Mutating a nanobody against Immunity protein 26

The target was Immunity protein 26 from Gammaproteobacteria, possibly a single domain of the full protein. Its binding site combined loops with parts of neighbouring strands and helices, and presented aromatic side chains, lysines and a glycine-rich stretch. All structures and binding effects described here came from computer prediction, not from experiment.

Target sequence: MKVKYKEGDIFVIPMSNGKYALCQVVFAPKQKFKQAIGFCILSIQDTEEFEEKSSLTSLSFEKFGKVMKVIFTGNQNISKGIWKIIGHTNLTEEKKQLKIFNYAGGLYDGEEEIRRLSVAEYPNYTTMGVSGFELVDNVLINI

Starting nanobody (VHH), the first baseline: DVQLQASGGGSVQAGGSLRLSCVASQNINDLDFIGWYRQVPGSQRERVALIGAFFTDYAGSVEGRFTISRDNAKNSIYLQMNNLKPEDSAVYYCRADLYRPYWGQGTQVTVSS

The predicted pose of the binder on its target:
């Protein structure tokens, strides 16, 4: 059975080191990118519980010298309930900006291409690559 | 730095098929994405097909005729091009993005009517 999910949903990723990443869906596309999701990381914790006092501030992480706040990956684990949805809260305006990204040289706002980017502009934007789940785990365990 | 080696180009008549290959110098699971672009003289390179772990994306002009695939054990991607048309004639480039674009050398595809 497929689990439905939406922007703002809070879910957990079980990590290979035995910890959990508390995450929030920031991009839940239905068209061109429908097999992908984008999410931010709220905390790395020892349990899979969402506590009411938990910070909703997204963590930064580094990928190849670039500071990032969003991961794009396949939607299969959240759809199968392997990445369990445990809560929901509306996205802040800051988090809505996380679906502005460079996809293959195009600047996107969600699923709408705004314009083409020059190579010189690439450092100004998050690059959207749809990462495999091993790469997602590697990012999480090094936060 | 990512090194990419493309191969498999050639000449074929309209309606024919070709299969392009691209070998990457590192684990393709570590890349943001990898895929194919093409260029005719006097034009910019245009996207043909991209592949990630769970995602493929095709240009509208090739959807249904071209299939991108990957073999992680060989660090390779492939472009199966069926029902080729003269307008598919171009130099085809393998491209990978990590923190910047990396390009392979081109391979010529020529489709005669």
């Amino acid at each position: 059975m497929k689990v439905k999910y939406k922007e703002g949903d809070i879910f957990v990723i079980p990590m290979s080191n035995g910890k959990y990443a508390l995450c929030q869906v920031v991009f839940a596309p239905k068209q061109k990118f429908k097999q992908a999701i984008g999410f931010c990381i709220l905390s790395i914790q020892d349990t899979e519980e969402f506590e009411e006092k938990s910070s909703l501030t997204s963590l930064s992480f580094e990928k190849f010298g670039k500071v990032m706040k969003v991961i794009f990956t396949g939607n299969q684990n959240i759809s199968k309930g392997i990445w369990k949805i445990i809560g929901h809260t509306n996205l802040t305006e800051e988090k809505k900006q996380l679906k502005i990204f460079n996809y293959a040289g195009g600047l996107y706002d969600g699923e709408e291409e705004i314009r083409r980017l020059s190579v010189a502009e690439y450092p100004n934007y998050t690059t959207m690559g749809v990462s495999g789940f091993e790469l997602v785990d590697n990012v999480l365990i090094n936060i | 730095d990512v090194q990419l080696q493309a191969s498999g180009g050639g000449s074929v008549q309209a309606g024919g098929s070709l299969r392009l290959s691209c070998v990457a110098s590192q684990n393709i699971n570590d890349l943001d994405f990898i895929g194919w672009y093409r260029q005719v003289p006097g034009s910019q390179r245009e996207r043909v097909a991209l592949i990630g772990a769970f995602f493929t994306d095709y240009a509208g002009s090739v959807e249904g005729r071209f299939t991108i695939s990957r073999d992680n054990a060989k660090n390779s991607i492939y472009l199966q091009m069926n029902n080729l048309k003269p307008e598919d004639s171009a130099v085809y480039y393998c491209r990978a993005d990590l923190y910047r674009p990396y390009w392979g050398q081109g391979t010529q595809v020529t489709v005669s009517s």

Residues were numbered sequentially along each chain, not by an antibody scheme. Every mutation was in the binder, and each round was built on and compared with the baseline, the best design up to that point.

Round 1. Predicted effect on affinity, Asp32Gln/Tyr99Trp: detrimental. Asp32 in CDR1 had formed a salt bridge with target Lys63 and rested on target Gly129, while Tyr99 in CDR3 had lain against target Phe64. Glutamine removed the charge and tryptophan added bulk, but the variant could not be placed reliably, leaving the cause open.

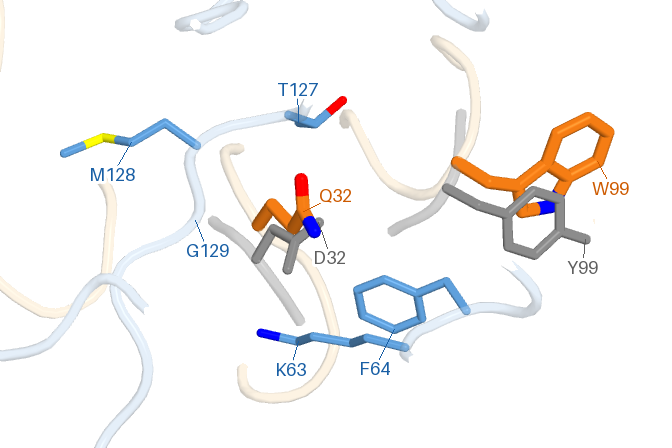
Asp32Gln/Tyr99Trp near target Lys63, Phe64 and Gly129, with old side chains in gray, new ones in orange and target residues in blue. Only one of the repeated predictions is pictured each time, with dashes for its possible hydrogen bonds; some don't hold up in repeat predictions, and the text doesn't count them.

Round 2. The Tyr99Met variant was predicted to bind about as tightly as the baseline. Methionine kept the contact with target Phe64 and also reached target Lys66, suggesting that a flexible nonpolar chain could stand in for the ring. The baseline was retained.

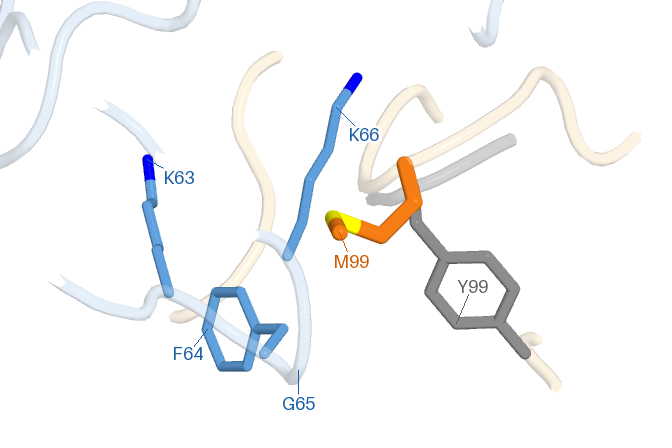
Tyr99Met beside target Phe64 and Lys66.

Round 3. Asp30Asn/Tyr99Trp was expected to bind on par with the baseline. CDR1 residue 30 only grazed target Phe64 and Leu135, with or without its charge. Trp99 leaned on Phe64 as tyrosine had, and binder Phe54 picked up target Ser131. The larger ring appeared tolerable, but the pair was not adopted.

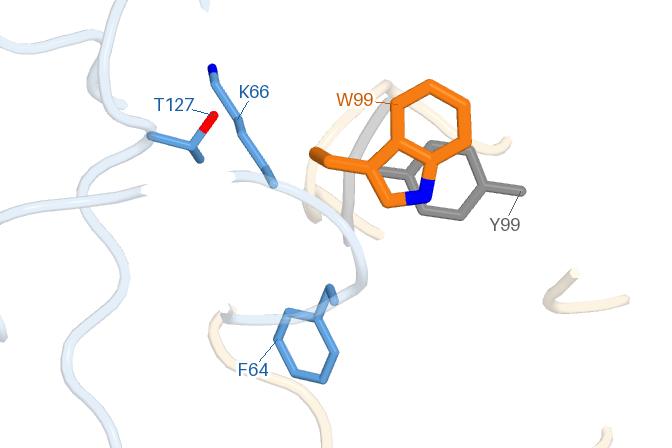
Tyr99Trp beside target Phe64, Lys66 and Thr127.

Round 4. The Asp32Gln/Pro101Ala variant's predicted affinity decreased. The pair removed the charge facing target Lys63 and the CDR3 proline ring that had sat against target Tyr122. No dependable binding arrangement emerged, and the two effects could not be separated.

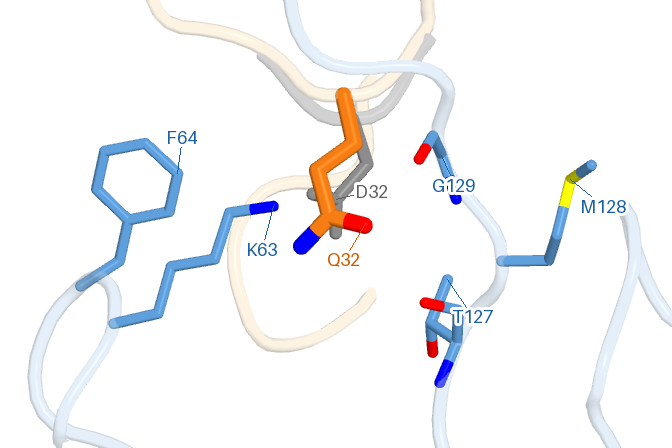
Asp32Gln near target Lys63, Phe64 and Gly129.

Round 5. For Phe54Gly, the model expected binding to fall. This CDR2 ring had nestled against target Gly74, Gln76, Gly132 and Phe133. Glycines leave their backbone exposed, letting a flat ring approach closely. Removing the ring probably left that surface uncovered, and the binder's position became uncertain.

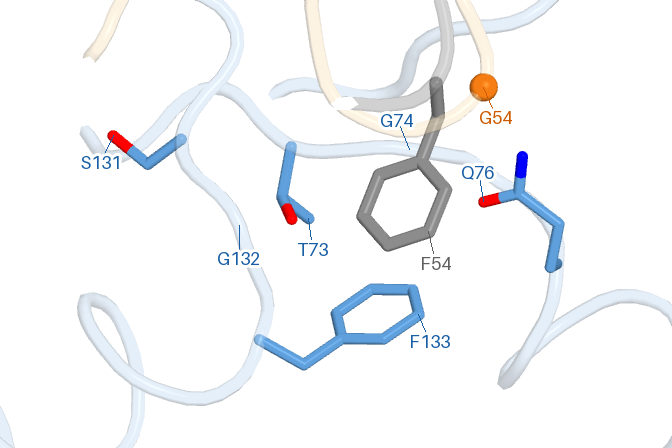
Phe54Gly among target Gly74, Gln76, Gly132 and Phe133.

Round 6. Asp30Gly/Asp57Val, set against the baseline, was a much weaker predicted binder and had no well-defined pose. Asp57 in CDR2 had made a salt bridge with target Lys32 and a hydrogen bond with target Tyr103, and valine's side chain could make neither. That seemed the likelier cause, since Asp30 was peripheral, although glycine might also have loosened CDR1.

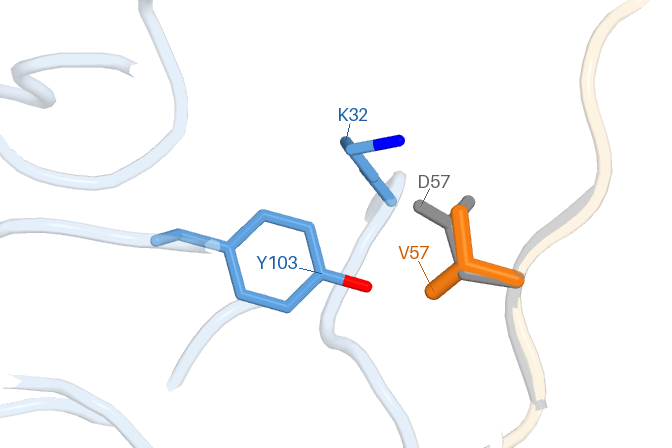
Asp57Val near target Lys32 and Tyr103, with the variant overlaid on the earlier pose.

Round 7. Predicted effect on affinity, Gly52Leu/Phe54Arg: strongly detrimental. Gly52 in CDR2 had just brushed target Val130, so leucine may have crowded that spot. Arginine put a charge where the ring had met an uncharged patch around target Gly74 and Phe133. With no trustworthy complex, neither explanation could be checked.

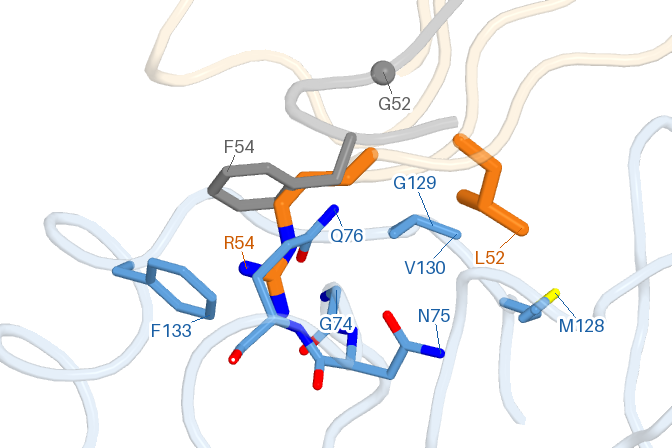
Gly52Leu/Phe54Arg near target Gly74, Gln76, Val130 and Phe133, with the variant overlaid on the earlier pose.

Round 8. The Phe54Leu/Arg95Lys variant was predicted to bind less tightly than the baseline, and its placement was unresolved. Both swaps were conservative. However, leucine lacked the flat face that had covered target Gly74 and Gly132, and lysine replaced the CDR3 arginine that had hydrogen-bonded to target Tyr122. Given round 5, losing the ring was a plausible contributor.

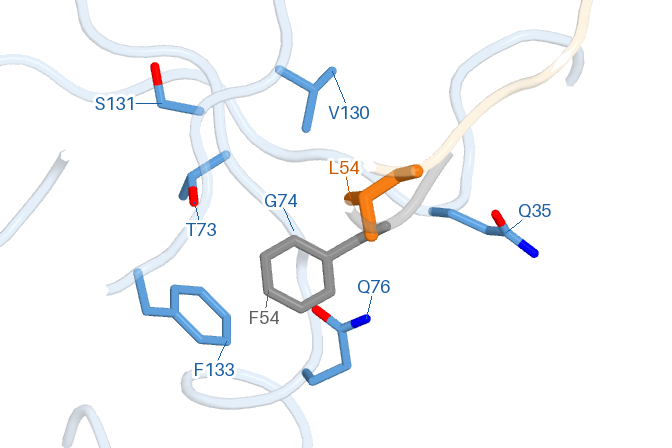
Phe54Leu near target Gly74, Gln76 and Phe133.

Round 9. Phe55Thr was expected to show weaker binding than the baseline. This second CDR2 ring had touched the target's Phe33, Tyr103 and Val130. Small, polar threonine was probably a poor match for that hydrophobic cluster, and the model no longer settled on a pose.

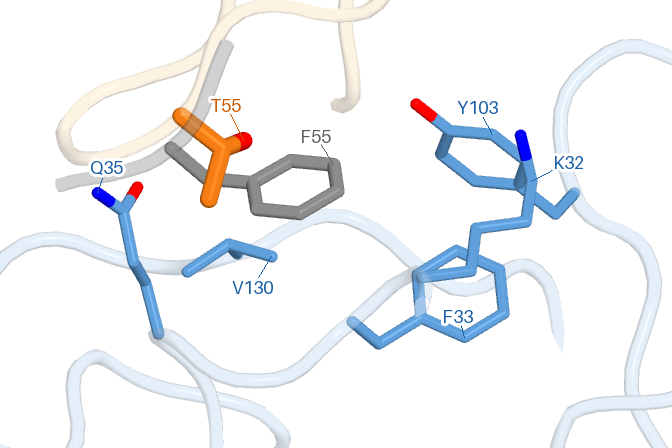
Phe55Thr near target Phe33, Tyr103 and Val130.

Round 10. The Phe54Ala/Asp97Leu variant's computed affinity dropped sharply, leaving no reliable view of its contacts. Asp97 in CDR3 had had no lasting partner on the target, whereas a methyl group at 54 could hardly span target Gly74 to Phe133. The missing ring was again the natural suspect, though leucine may have added to the loss.

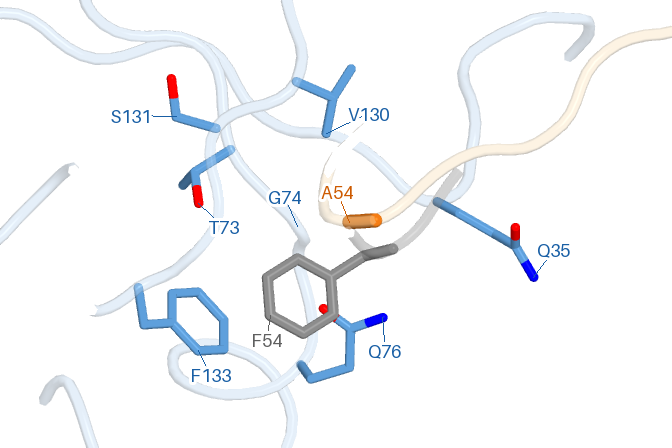
Phe54Ala near target Gly74, Gln76 and Phe133, with the variant overlaid on the earlier pose.

Round 11. For Pro101Ser, the model expected binding to fall, and it could not position the binder with confidence. Proline both stacks well on aromatic rings, here target Tyr122, and stiffens a backbone. Serine presumably gave up both advantages, as alanine may have done in round 4.

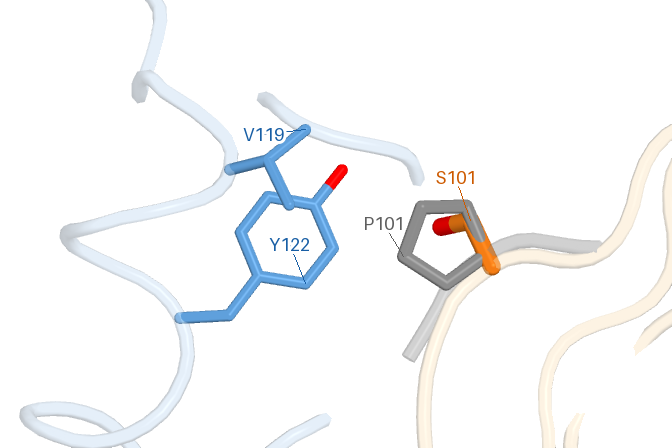
Pro101Ser near target Val119 and Tyr122, with the variant overlaid on the earlier pose.

Round 12. Phe54Thr/Phe55Val, set against the baseline, was a weaker predicted binder with an uncertain orientation. Two short, branched side chains replaced the rings that had covered target Gly74, Phe133, Tyr103 and Val130. The result agreed with the single mutations at both positions.

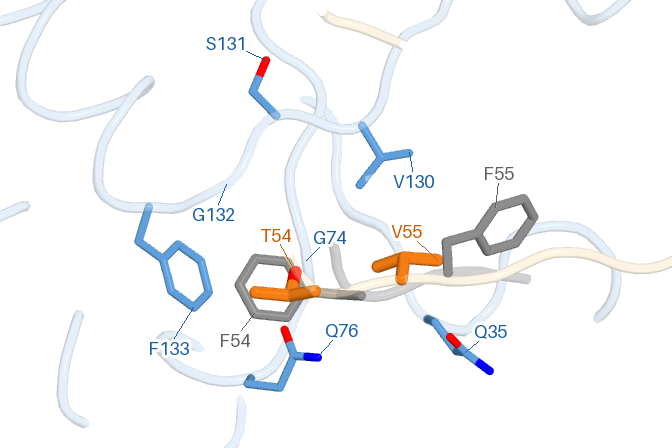
Phe54Thr/Phe55Val near target Gly74, Gln76, Val130 and Phe133.

Round 13. Predicted effect on affinity, Asp57Ser/Arg95Trp: detrimental. Serine was shorter than aspartate and had no charge to pair with target Lys32, while tryptophan put a rigid ring where arginine had bonded to target Tyr122. No convincing complex was obtained, and either mutation could have been responsible.

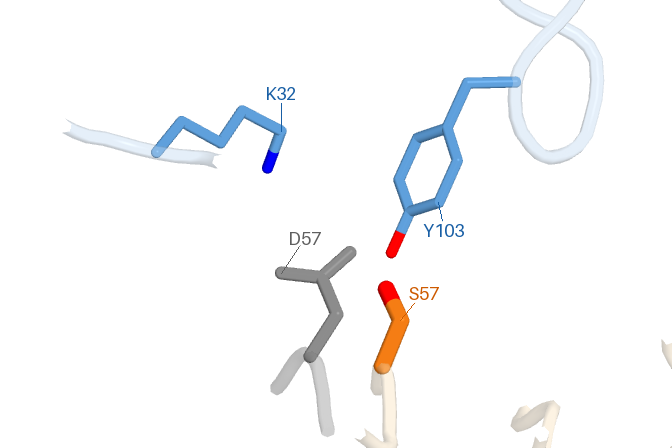
Asp57Ser near target Lys32 and Tyr103.

Round 14. The Arg95Gly/Tyr99Trp variant was predicted to bind far more tightly than the baseline, and replaced it. Gly95 gave up the hydrogen bond to target Tyr122, and Trp99 shifted its packing from target Phe64 to Lys66. Binder Asp32 gained contact with target Val130 and Ser131, and framework Tyr37 with target Ala104, while binder Phe55 left target Tyr103. Deleting the long arginine side chain may have let the nanobody seat differently, which lysine and tryptophan might not have allowed. Trp99 had brought no gain in the round 3 pair, but Gly95 was never tried alone, so the credit stayed with the combination.

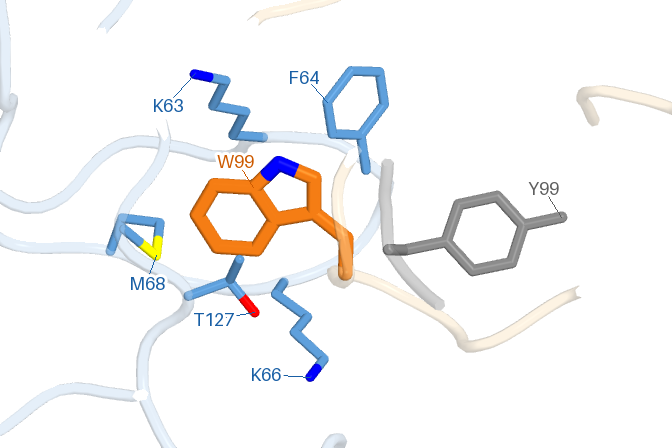
Tyr99Trp near target Lys63, Phe64 and Lys66.

Round 15. Leu50Trp/Phe55Gly was expected to bind much more weakly than the new baseline. Leu50 in CDR2 had rested on target Tyr103, and Phe55 on target Val130. Tryptophan may have been too large for the first contact, and glycine had no side chain for the second. The resulting pose was too doubtful to interpret.

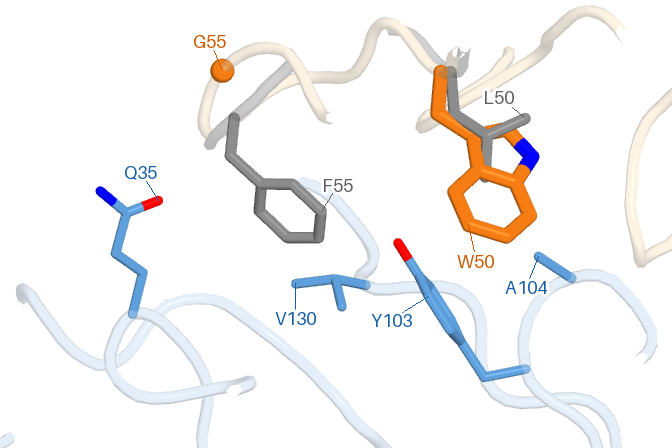
Leu50Trp/Phe55Gly near target Tyr103, Ala104 and Val130, with the variant overlaid on the earlier pose.

Round 16. The Ala53Gln/Asp97Ala variant's predicted affinity increased, and it became the baseline. CDR2 residue 53 only skimmed target Gly132 before and after. Asp97 had by now been grazing target Phe64, and alanine added faint contacts with target Thr127 and Gly129. Shedding a charge beside this uncharged surface may have helped, but such light contacts did not really explain the gain or assign it to either mutation.

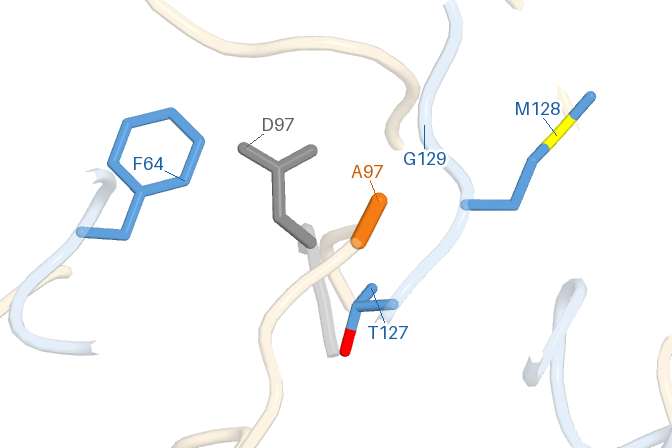
Asp97Ala near target Phe64, Thr127 and Gly129.

Round 17. For Asp32Asn/Phe55Gly, the model expected binding to fall steeply. The binder shifted on the target. Asn32 lost aspartate's salt bridge to target Lys63 and hydrogen bond to target Ser131, lying instead along target Thr127, Met128 and Gly129. Gly55 traded packing on target Val130 for a backbone hydrogen bond to target Tyr103. Binder Phe33 moved from target Gly129 to Asn102, Tyr122 and Thr127, and framework Tyr37 and Gln44 left target Ala104 and Arg116, respectively. Losing the Phe55 ring may have freed the binder to slide, though Asn32 could have shared the blame.

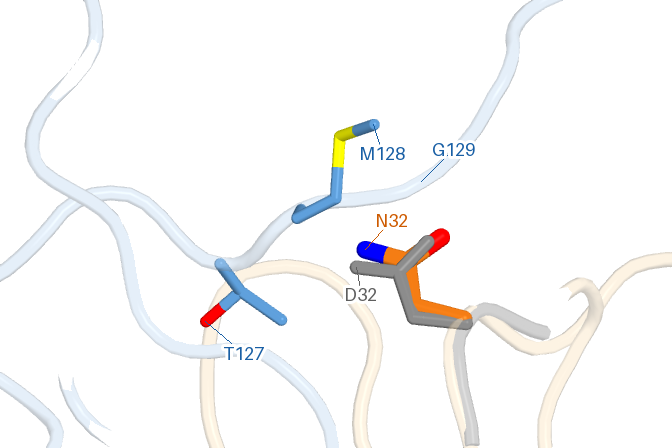
Asp32Asn near target Thr127, Met128 and Gly129, with the old binder overlaid on the new pose.

Round 18. Asp32Gln, set against the baseline, was a stronger predicted binder and was kept. Glutamine lost the salt bridge to target Lys63 and the contact with target Val130, but still lay on target Gly129 and hydrogen-bonded to target Ser131. Binder Trp99 gave up target Lys66, Pro123 and a hydrogen bond to the Phe64 backbone, and settled against target Phe61 and Lys63. Binder Leu98 gained target Leu135. Releasing Lys63 may have opened this more hydrophobic seat for CDR3. The same mutation had been in the losing pairs of rounds 1 and 4, once even with Trp99, so its benefit apparently depended on the mutations adopted since.

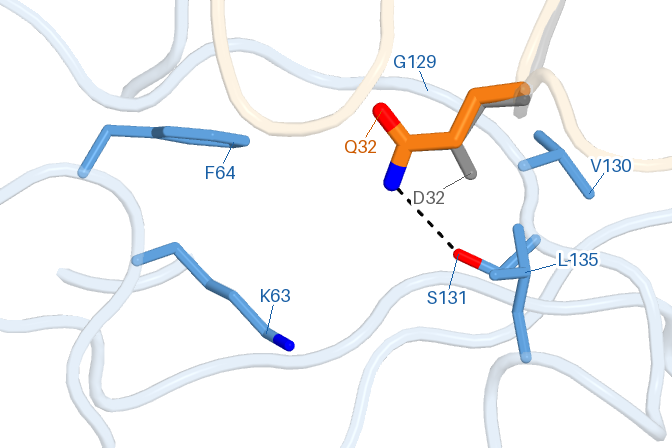
Asp32Gln near target Lys63, Gly129 and Ser131.

The best design overall came from round 18 and carried Asp32Gln/Ala53Gln/Arg95Gly/Asp97Ala/Tyr99Trp. It was predicted to bind far better than the starting nanobody, with a confidently modelled interface.

Final sequence: DVQLQASGGGSVQAGGSLRLSCVASQNINDLQFIGWYRQVPGSQRERVALIGQFFTDYAGSVEGRFTISRDNAKNSIYLQMNNLKPEDSAVYYCGAALWRPYWGQGTQVTVSS

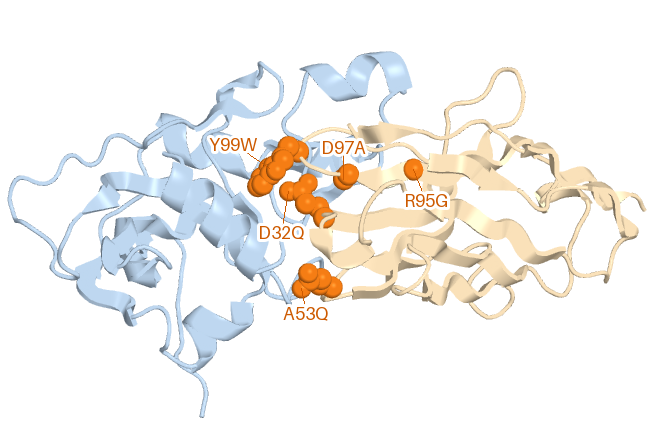
The whole final complex, with the target in pale blue, the binder in pale orange and side chains that differ from the start as orange spheres.

Against this target, the predictions favored two aromatic side chains in CDR2: Phe54 over target Gly74, Gln76, Gly132 and Phe133, and Phe55 on target Val130. Binder Leu50 and Asp57 met target Tyr103 through packing and a hydrogen bond, and were changed only in losing pairs. In CDR3, the predictions favored proline at 101 against target Tyr122 and nonpolar residues at 98 and 99, with Trp99 ending among target Phe61, Lys63, Phe64 and Val139. Small, uncharged residues at 95 and 97 featured in the improved designs, although neither was tested alone. In that setting, position 32 did best with a neutral glutamine bonded to target Ser131. Binder Phe33 and framework residues extended the interface across target Ala104, Arg116, Val119 and Tyr122. The predictions argued against shrinking either CDR2 ring or replacing Pro101 and, less directly, against adding bulk at 50 or 52 or removing Asp57.